Researcher: A loop leucine, touched by two of the binder's helices, marks this site on a DUF952 domain-containing protein from Halobacteria.

The target sequence is: MAYIAHILAPADWETFEQTEEYRPASLDEQGFVHCSKLGQIVVVADVAHAHRDEWVLLLLDESRLEAPVRYETNEDGGSSFPHVYGPLTLDAVVDSFDFERDQTGFRLPEGLLNYESVR

The starting minibinder is: SRERLERRMRETMEELRRMRAAGASVRELWDYFQEKLREFREEIRRLPPEDQPEGYEMLTDMMEEFFDFLASQ

In silico complex, binder last:
């Protein structure tokens, strides 16, 4: 029912598609995969993803994830972020979009409009 | 300033509501919001680093309000 998002490198998406499972370094290092609410996508991109111009945005159905999802804040407060405590599985991926930064910055993919009824 | 940024974000959401009431399509609302979003992000990036976290929090709140608004259309 609820959608969440994840931003990853295109090569990692290719591997994820082939193996049907995604285990980023954060899973080993912190115990969870960093995800975001839809309203957080652009801020996360500006803060953590501006070092590259080309990414993939995954739209995930939280209810189809096998791993637990916890909404946690950083130690200094602020908005909570969905953390997935386990690998992402391909059957939870509802859609994928090219997610690119140009001279005007990152833009929300227009394809998200197909999911506008979801909150 | 924080107060000015907050007011402009509120005005943006009010304009979206007016545009919809006047018959704007969801696509037109999306395009307008993407342009305003770009403007606010650039403004936040120009703030002193110590002020940027609050700016981004305000931006996140506006984006969530926008998605809620679209979902109600």
């Amino acid at each position: 029912m609820a959608y969440i998002a994840h931003i990853l490198a295109p090569a990692d998406w290719e591997t994820f598609e082939q193996t049907e499972e995604y285990r980023p370094a954060s899973l080993d290092e912190q115990g969870f995969v960093h995800c975001s609410k839809l309203g957080q996508i652009v801020v996360v991109a500006d803060v953590a993803h501006a070092h590259r111009d080309e990414w993939v945005l995954l739209l995930l159905d939280e209810s189809r994830l096998e791993a637990p999802v916890r909404y946690e804040t950083n130690e200094d407060g602020g908005s909570s972020f969905p953390h997935v405590y386990g690998p992402l599985t391909l059957d939870a991926v509802v859609d994928s979009f090219d997610f690119e930064r140009d001279q005007t910055g990152f833009r929300l993919p227009e394809g998200l409009l197909n999911y506008e009824s979801v909150r | 300033s924080r107060e000015r940024l907050e007011r402009r974000m509120r005005e943006t959401m009010e304009e979206l509501r007016r545009m919809r009431a006047a018959g704007a399509s969801v696509r037109e609302l999306w395009d307008y919001f993407q342009e305003k979003l770009r403007e606010f992000r650039e403004e936040i990036r120009r703030l002193p680093p110590e002020d940027q976290p609050e700016g981004y929090e305000m931006l996140t709140d506006m984006m969530e309000e926008f998605f809620d608004f679209l979902a109600s259309q």

Modeller: That is the target's Leu108. Every structure and outcome here is a computed prediction, untested by experiment. Swapped residues are always the binder's, and their partners the target's.

Researcher: What comes of arginine 38 to valine, in helix 2, where the arginine rests against Thr104?

Modeller: Predicted binding is about the same. Valine also reaches Thr104, so that contact seems not to need arginine.

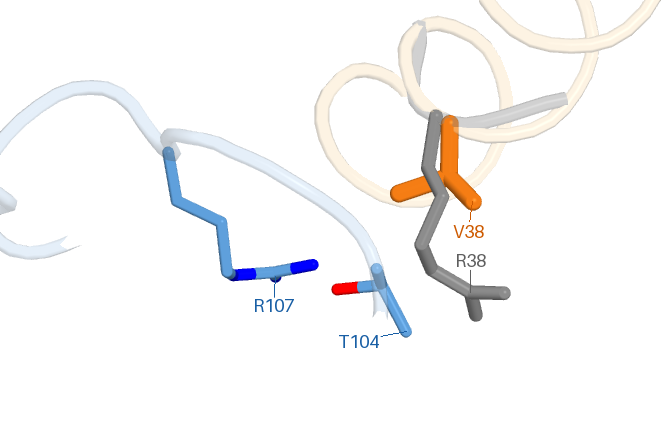
Arginine 38 to valine near Thr104 and Arg107, with the old side chain gray, the new orange and target residues blue. Each close-up shows one of several predicted models, with close polar atoms joined by dashes; the discussion ignores those that don't recur across predictions.

Researcher: In helix 3, Thr60 grazes Gly39, Gln40, Val43 and Ser79, while Glu64 skims Lys37 and Gly39. What about threonine 60 to isoleucine with glutamate 64 to phenylalanine?

Modeller: The variant is predicted to bind much like the start. Isoleucine meets Gln40 and Val43, and phenylalanine covers Lys37, Gly39 and Gln40, without evident benefit.

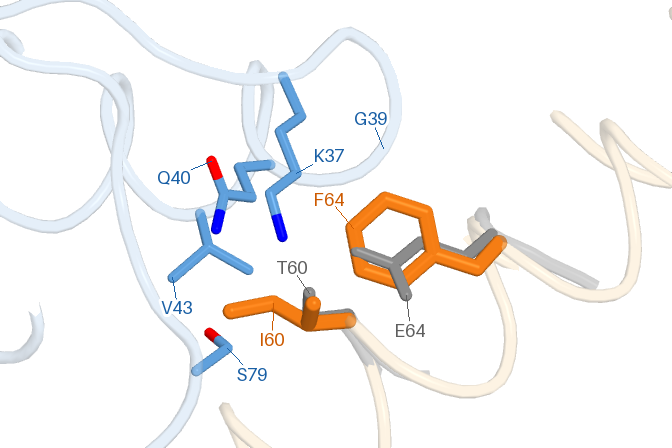
Threonine 60 to isoleucine and glutamate 64 to phenylalanine, near target Lys37, Gln40 and Val43.

Researcher: And glutamate 57 to histidine with aspartate 68 to glutamate? Glu57 hydrogen-bonds to Ser79, and Asp68 pairs with Arg119.

Modeller: Expected binding holds steady. Both interactions vanish and histidine only brushes Gly78, suggesting neither is essential.

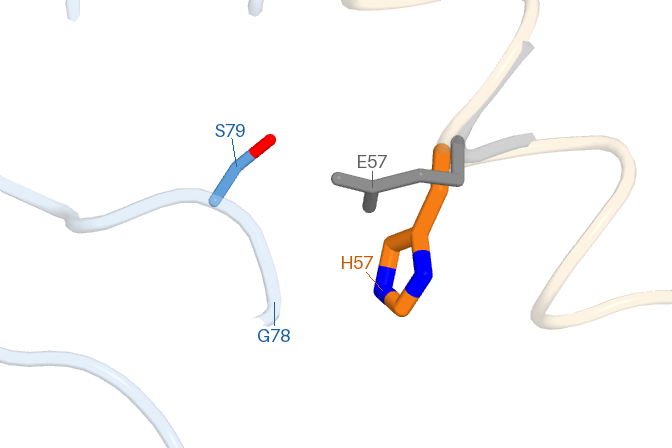
Glutamate 57 to histidine, beside target Gly78 and Ser79.

Researcher: Arg45 forms a salt bridge with Asp46, and Leu70 grazes Leu113 and Glu116. How does arginine 45 to serine with leucine 70 to isoleucine fare?

Modeller: There is little predicted difference. Isoleucine skims Leu113, and the bridge goes, perhaps tolerably because the binder's Arg41 still pairs with Asp46.

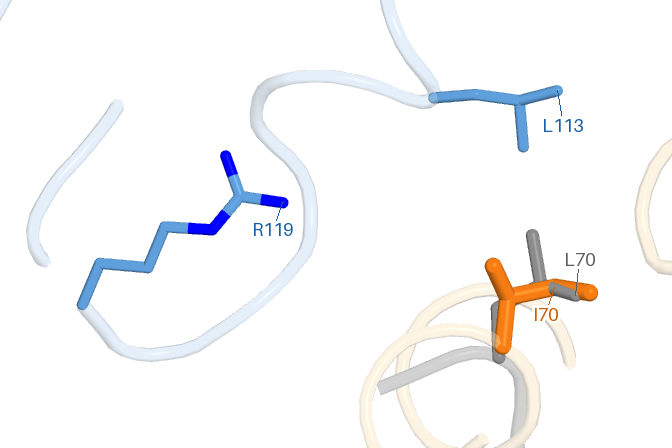
Leucine 70 to isoleucine, with target Leu113 and Arg119.

Researcher: What of arginine 38 to tyrosine, against Thr104, plus glutamate 64 to aspartate, at the edge of Lys37 and Gly39?

Modeller: Modelled binding is similar, so the start remains the running best. Tyrosine keeps Thr104 and aspartate hardly reaches Gly39, leaving the interface little altered.

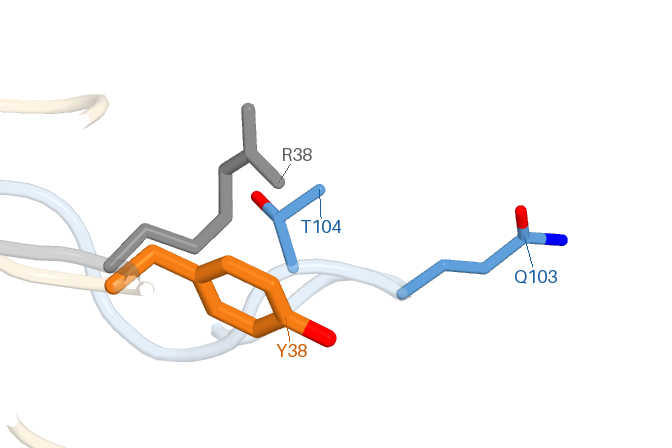
Arginine 38 to tyrosine, by target Gln103 and Thr104.

Researcher: Asp31 sits near the similarly charged Glu110, and Thr60 only brushes its partners. What follows from aspartate 31 to arginine with threonine 60 to isoleucine?

Modeller: This variant is predicted to bind far better and becomes the running best. Arginine forms a salt bridge with Glu110, while isoleucine settles against Gln40, Val43 and Ser79. Turning repulsion into attraction plausibly helps, as may the fuller packing, but neither swap appears alone.

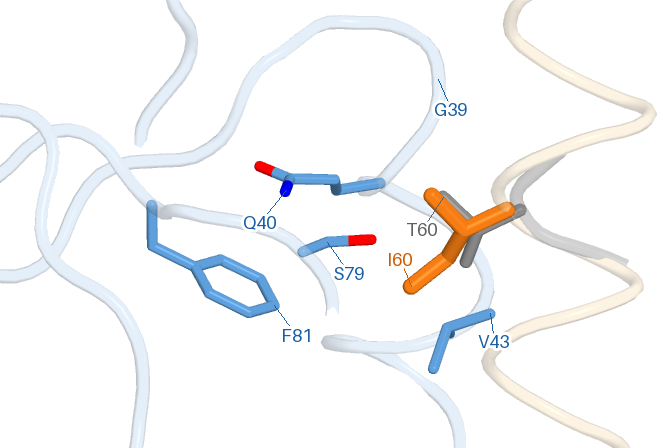
Threonine 60 to isoleucine, among target Gln40, Val43, Ser79 and Phe81.

Researcher: Leu59 leans on Val43, which Ile60 touches along with Gln40 and Ser79. What about leucine 59 to glutamate with isoleucine 60 to leucine?

Modeller: The pair is predicted to bind far worse and is dropped. Glutamate still meets Val43 but brings negative charge near Asp46, and leucine loses Ser79. Repulsion is a likely cause, though either swap could contribute.

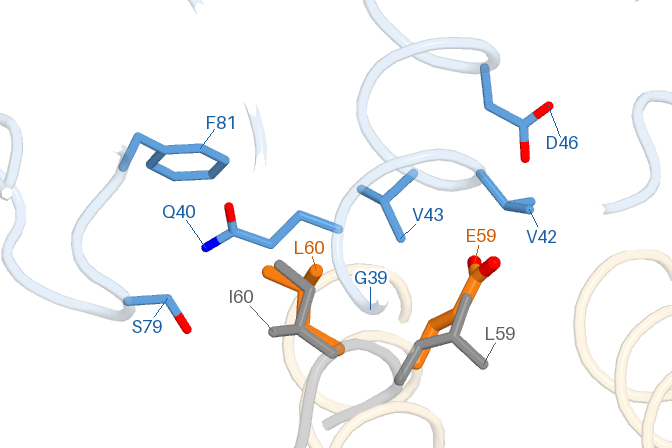
Leucine 59 to glutamate and isoleucine 60 to leucine, near target Val43, Asp46 and Ser79.

Researcher: And methionine 63 to serine? The methionine lies against Gly39, Val42 and Leu108.

Modeller: It is predicted to bind better, so serine is carried forward. Only the Gly39 contact remains, which does not explain the gain. Possibly a small side chain fits more easily against the target's helix.

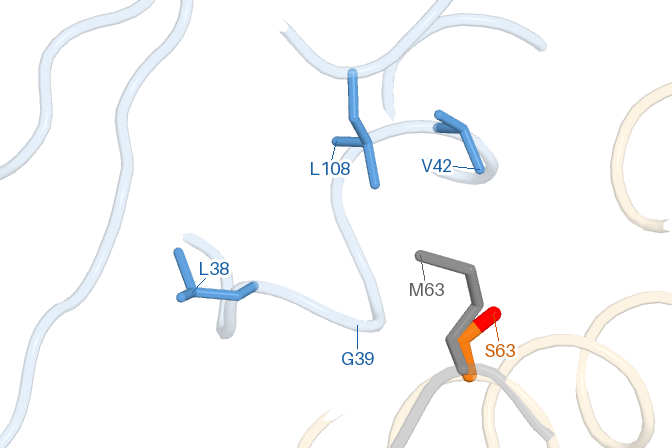
Methionine 63 to serine, facing target Leu38, Gly39, Val42 and Leu108.

Researcher: Arg27 pairs with Glu110, while Glu57 touches Gly78 and hydrogen-bonds to Ser79. What does arginine 27 to tyrosine with glutamate 57 to leucine do?

Modeller: It leaves predicted binding about level. Tyrosine lies on Glu110 and Leu113, while leucine loses the Ser79 bonds. New packing and hydrogen bonds elsewhere may offset the losses.

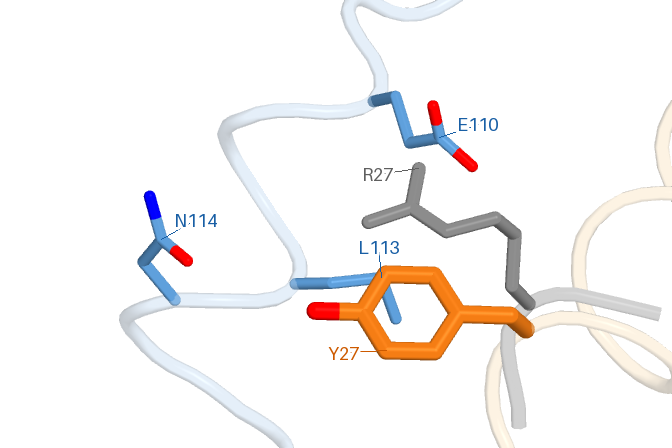
Arginine 27 to tyrosine, near target Glu110, Leu113 and Asn114.

Researcher: Trp30 spans Leu108, Glu110, Leu112 and Leu113. How about tryptophan 30 to valine?

Modeller: With valine, the design is predicted to bind far worse, so tryptophan stays. Of those partners only Leu113 remains; valine is probably too short to cover this largely hydrophobic patch.

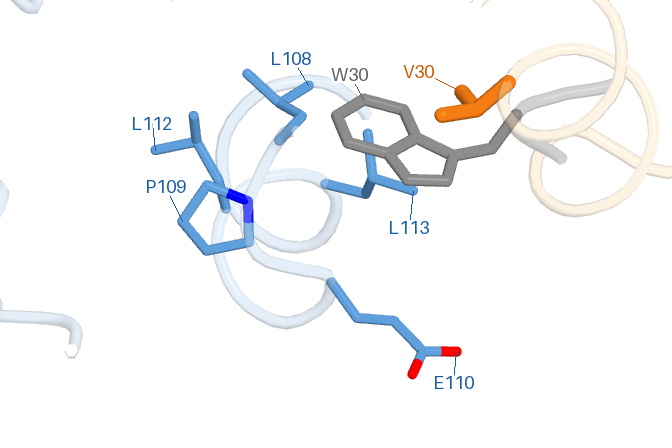
Tryptophan 30 to valine, opposite target Leu108, Glu110, Leu112 and Leu113.

Researcher: On that same patch, what of tryptophan 30 to phenylalanine, together with phenylalanine 67 to leucine? Phe67 contacts Leu38, Gly39, Leu108 and Glu116.

Modeller: Computed binding roughly matches the running best. Phe30 reaches Leu108, Pro109, Glu110 and Leu113, so another aromatic ring apparently serves. Leu67 keeps just Leu38.

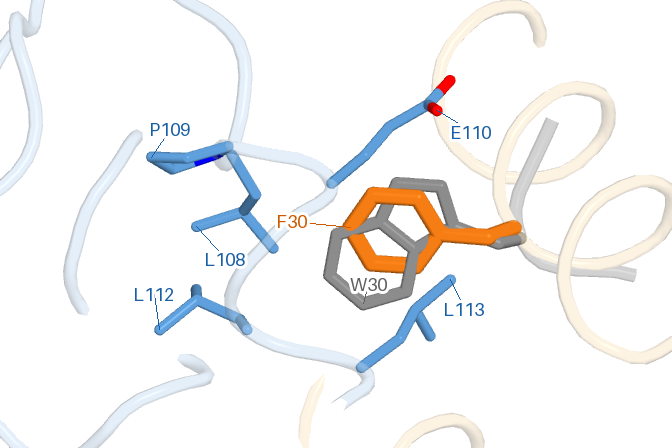
Tryptophan 30 to phenylalanine, with target Leu108, Pro109, Glu110 and Leu113.

Researcher: And tryptophan 30 to leucine, again on the leucine patch, with arginine 38 to valine against Thr104?

Modeller: That variant is predicted to bind far worse. Leu30 holds Glu110 and Leu113 but misses Leu108 and Leu112. Valine keeps Thr104 and is neutral alone in the starting design, so lost coverage at position 30 is the likelier cause.

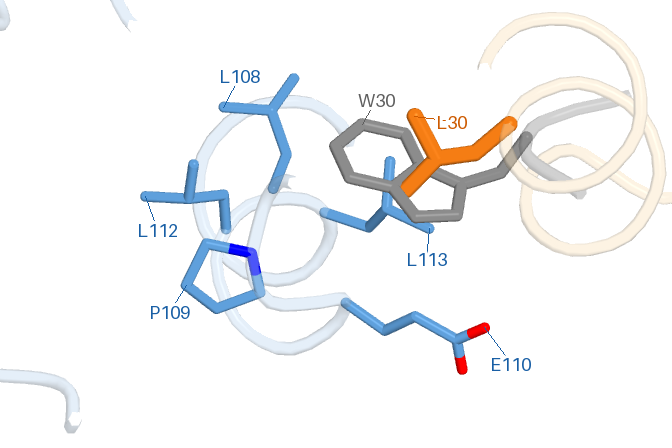
Tryptophan 30 to leucine, beside target Leu108, Glu110, Leu112 and Leu113.

Researcher: Ile60 rests on Gln40, Val43 and Ser79, and Glu64 now bridges to Lys37. What about isoleucine 60 to methionine with glutamate 64 to glutamine?

Modeller: The result is predicted to bind better, and both swaps join the running best. Methionine keeps Gln40 and Val43 and trades Ser79 for Phe81. Glutamine gives up the bridge, sits against Gly39 and hydrogen-bonds to its backbone. Longer hydrophobic reach, the new bond or both may account for it.

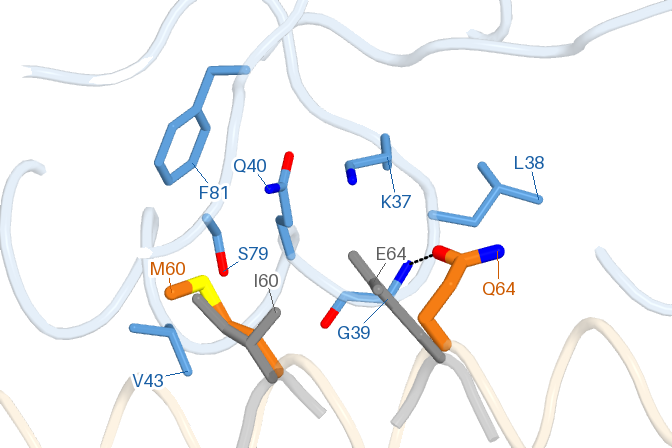
Isoleucine 60 to methionine and glutamate 64 to glutamine, near target Gly39, Gln40, Val43 and Phe81.

Researcher: Arg20, in helix 1, has no lasting partner, while Gln34 touches Leu108 and bonds to its backbone. How does arginine 20 to lysine with glutamine 34 to methionine compare?

Modeller: Binding is predicted to stay much the same. Lysine likewise lacks a partner, and methionine keeps the Leu108 packing, so the hydrogen bond looks replaceable.

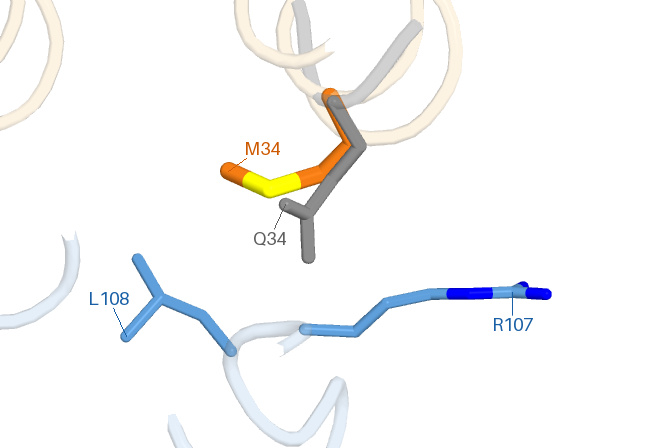
Glutamine 34 to methionine, by target Arg107 and Leu108.

Researcher: And alanine 71 to glutamate, where alanine just grazes Glu116 and Arg119?

Modeller: No real change is predicted. Glutamate approaches the negative Glu116, but repulsion at the rim may be screened by water.

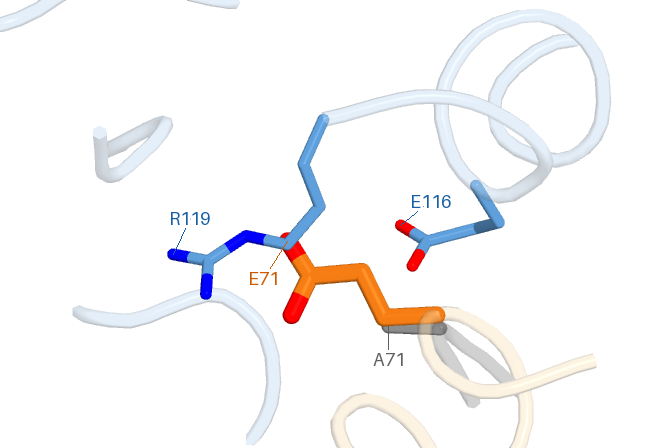
Alanine 71 to glutamate, near target Glu116 and Arg119.

Researcher: Gln64 bonds to Gly39, and Ser72 makes no stable contact. What of glutamine 64 to asparagine with serine 72 to threonine?

Modeller: The variant is predicted to bind about equally well. Threonine stays unengaged, and the shorter asparagine loses the bond, only skimming Lys37, Gly39 and Gln40. That bond therefore seems dispensable.

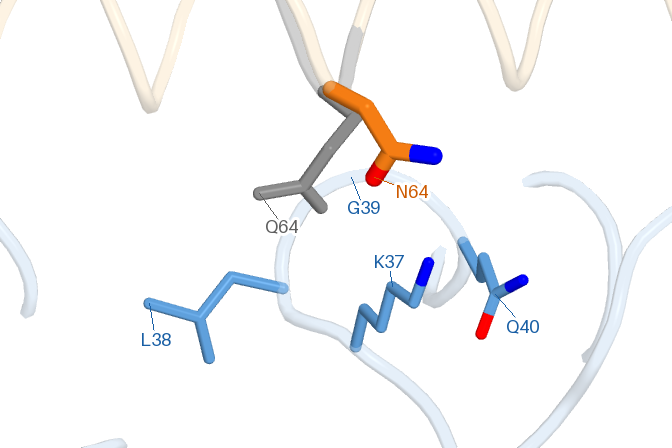
Glutamine 64 to asparagine, beside target Lys37, Gly39 and Gln40.

Researcher: Which design is best overall?

Modeller: The one carrying Arg31, Met60, Ser63 and Gln64, which is predicted to bind far better than the start, with a confidently modelled interface.

Its sequence is: SRERLERRMRETMEELRRMRAAGASVRELWRYFQEKLREFREEIRRLPPEDQPEGYEMLMDMSQEFFDFLASQ

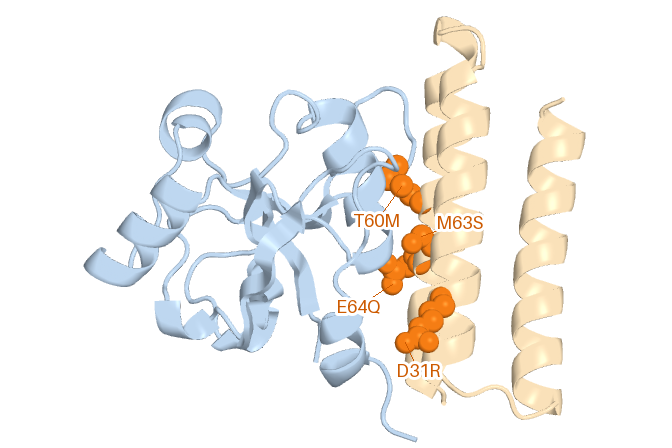
The whole final complex, target pale blue and binder pale orange, with side chains that differ from the start as orange spheres.

Researcher: What does this target want from a binder?

Modeller: On binder helix 2, the predictions favor a large aromatic at 30 over the target's Leu108 and Leu113, and positive charge at 31 facing Glu110. The binder's Arg41 pairs with Asp46, though no swap tests it. On helix 3, they favor hydrophobic residues at 59 and 60 over the target's Val43, with methionine reaching Phe81, and a small serine at 63 and a neutral amide at 64 beside Gly39. The preferences at 31, 59, 60 and 64 rest on paired swaps. Binder positions 38 and 57 appear tolerant. The predictions argue against smaller aliphatic residues at 30, and probably against acidic side chains facing the target's Glu110 or Asp46.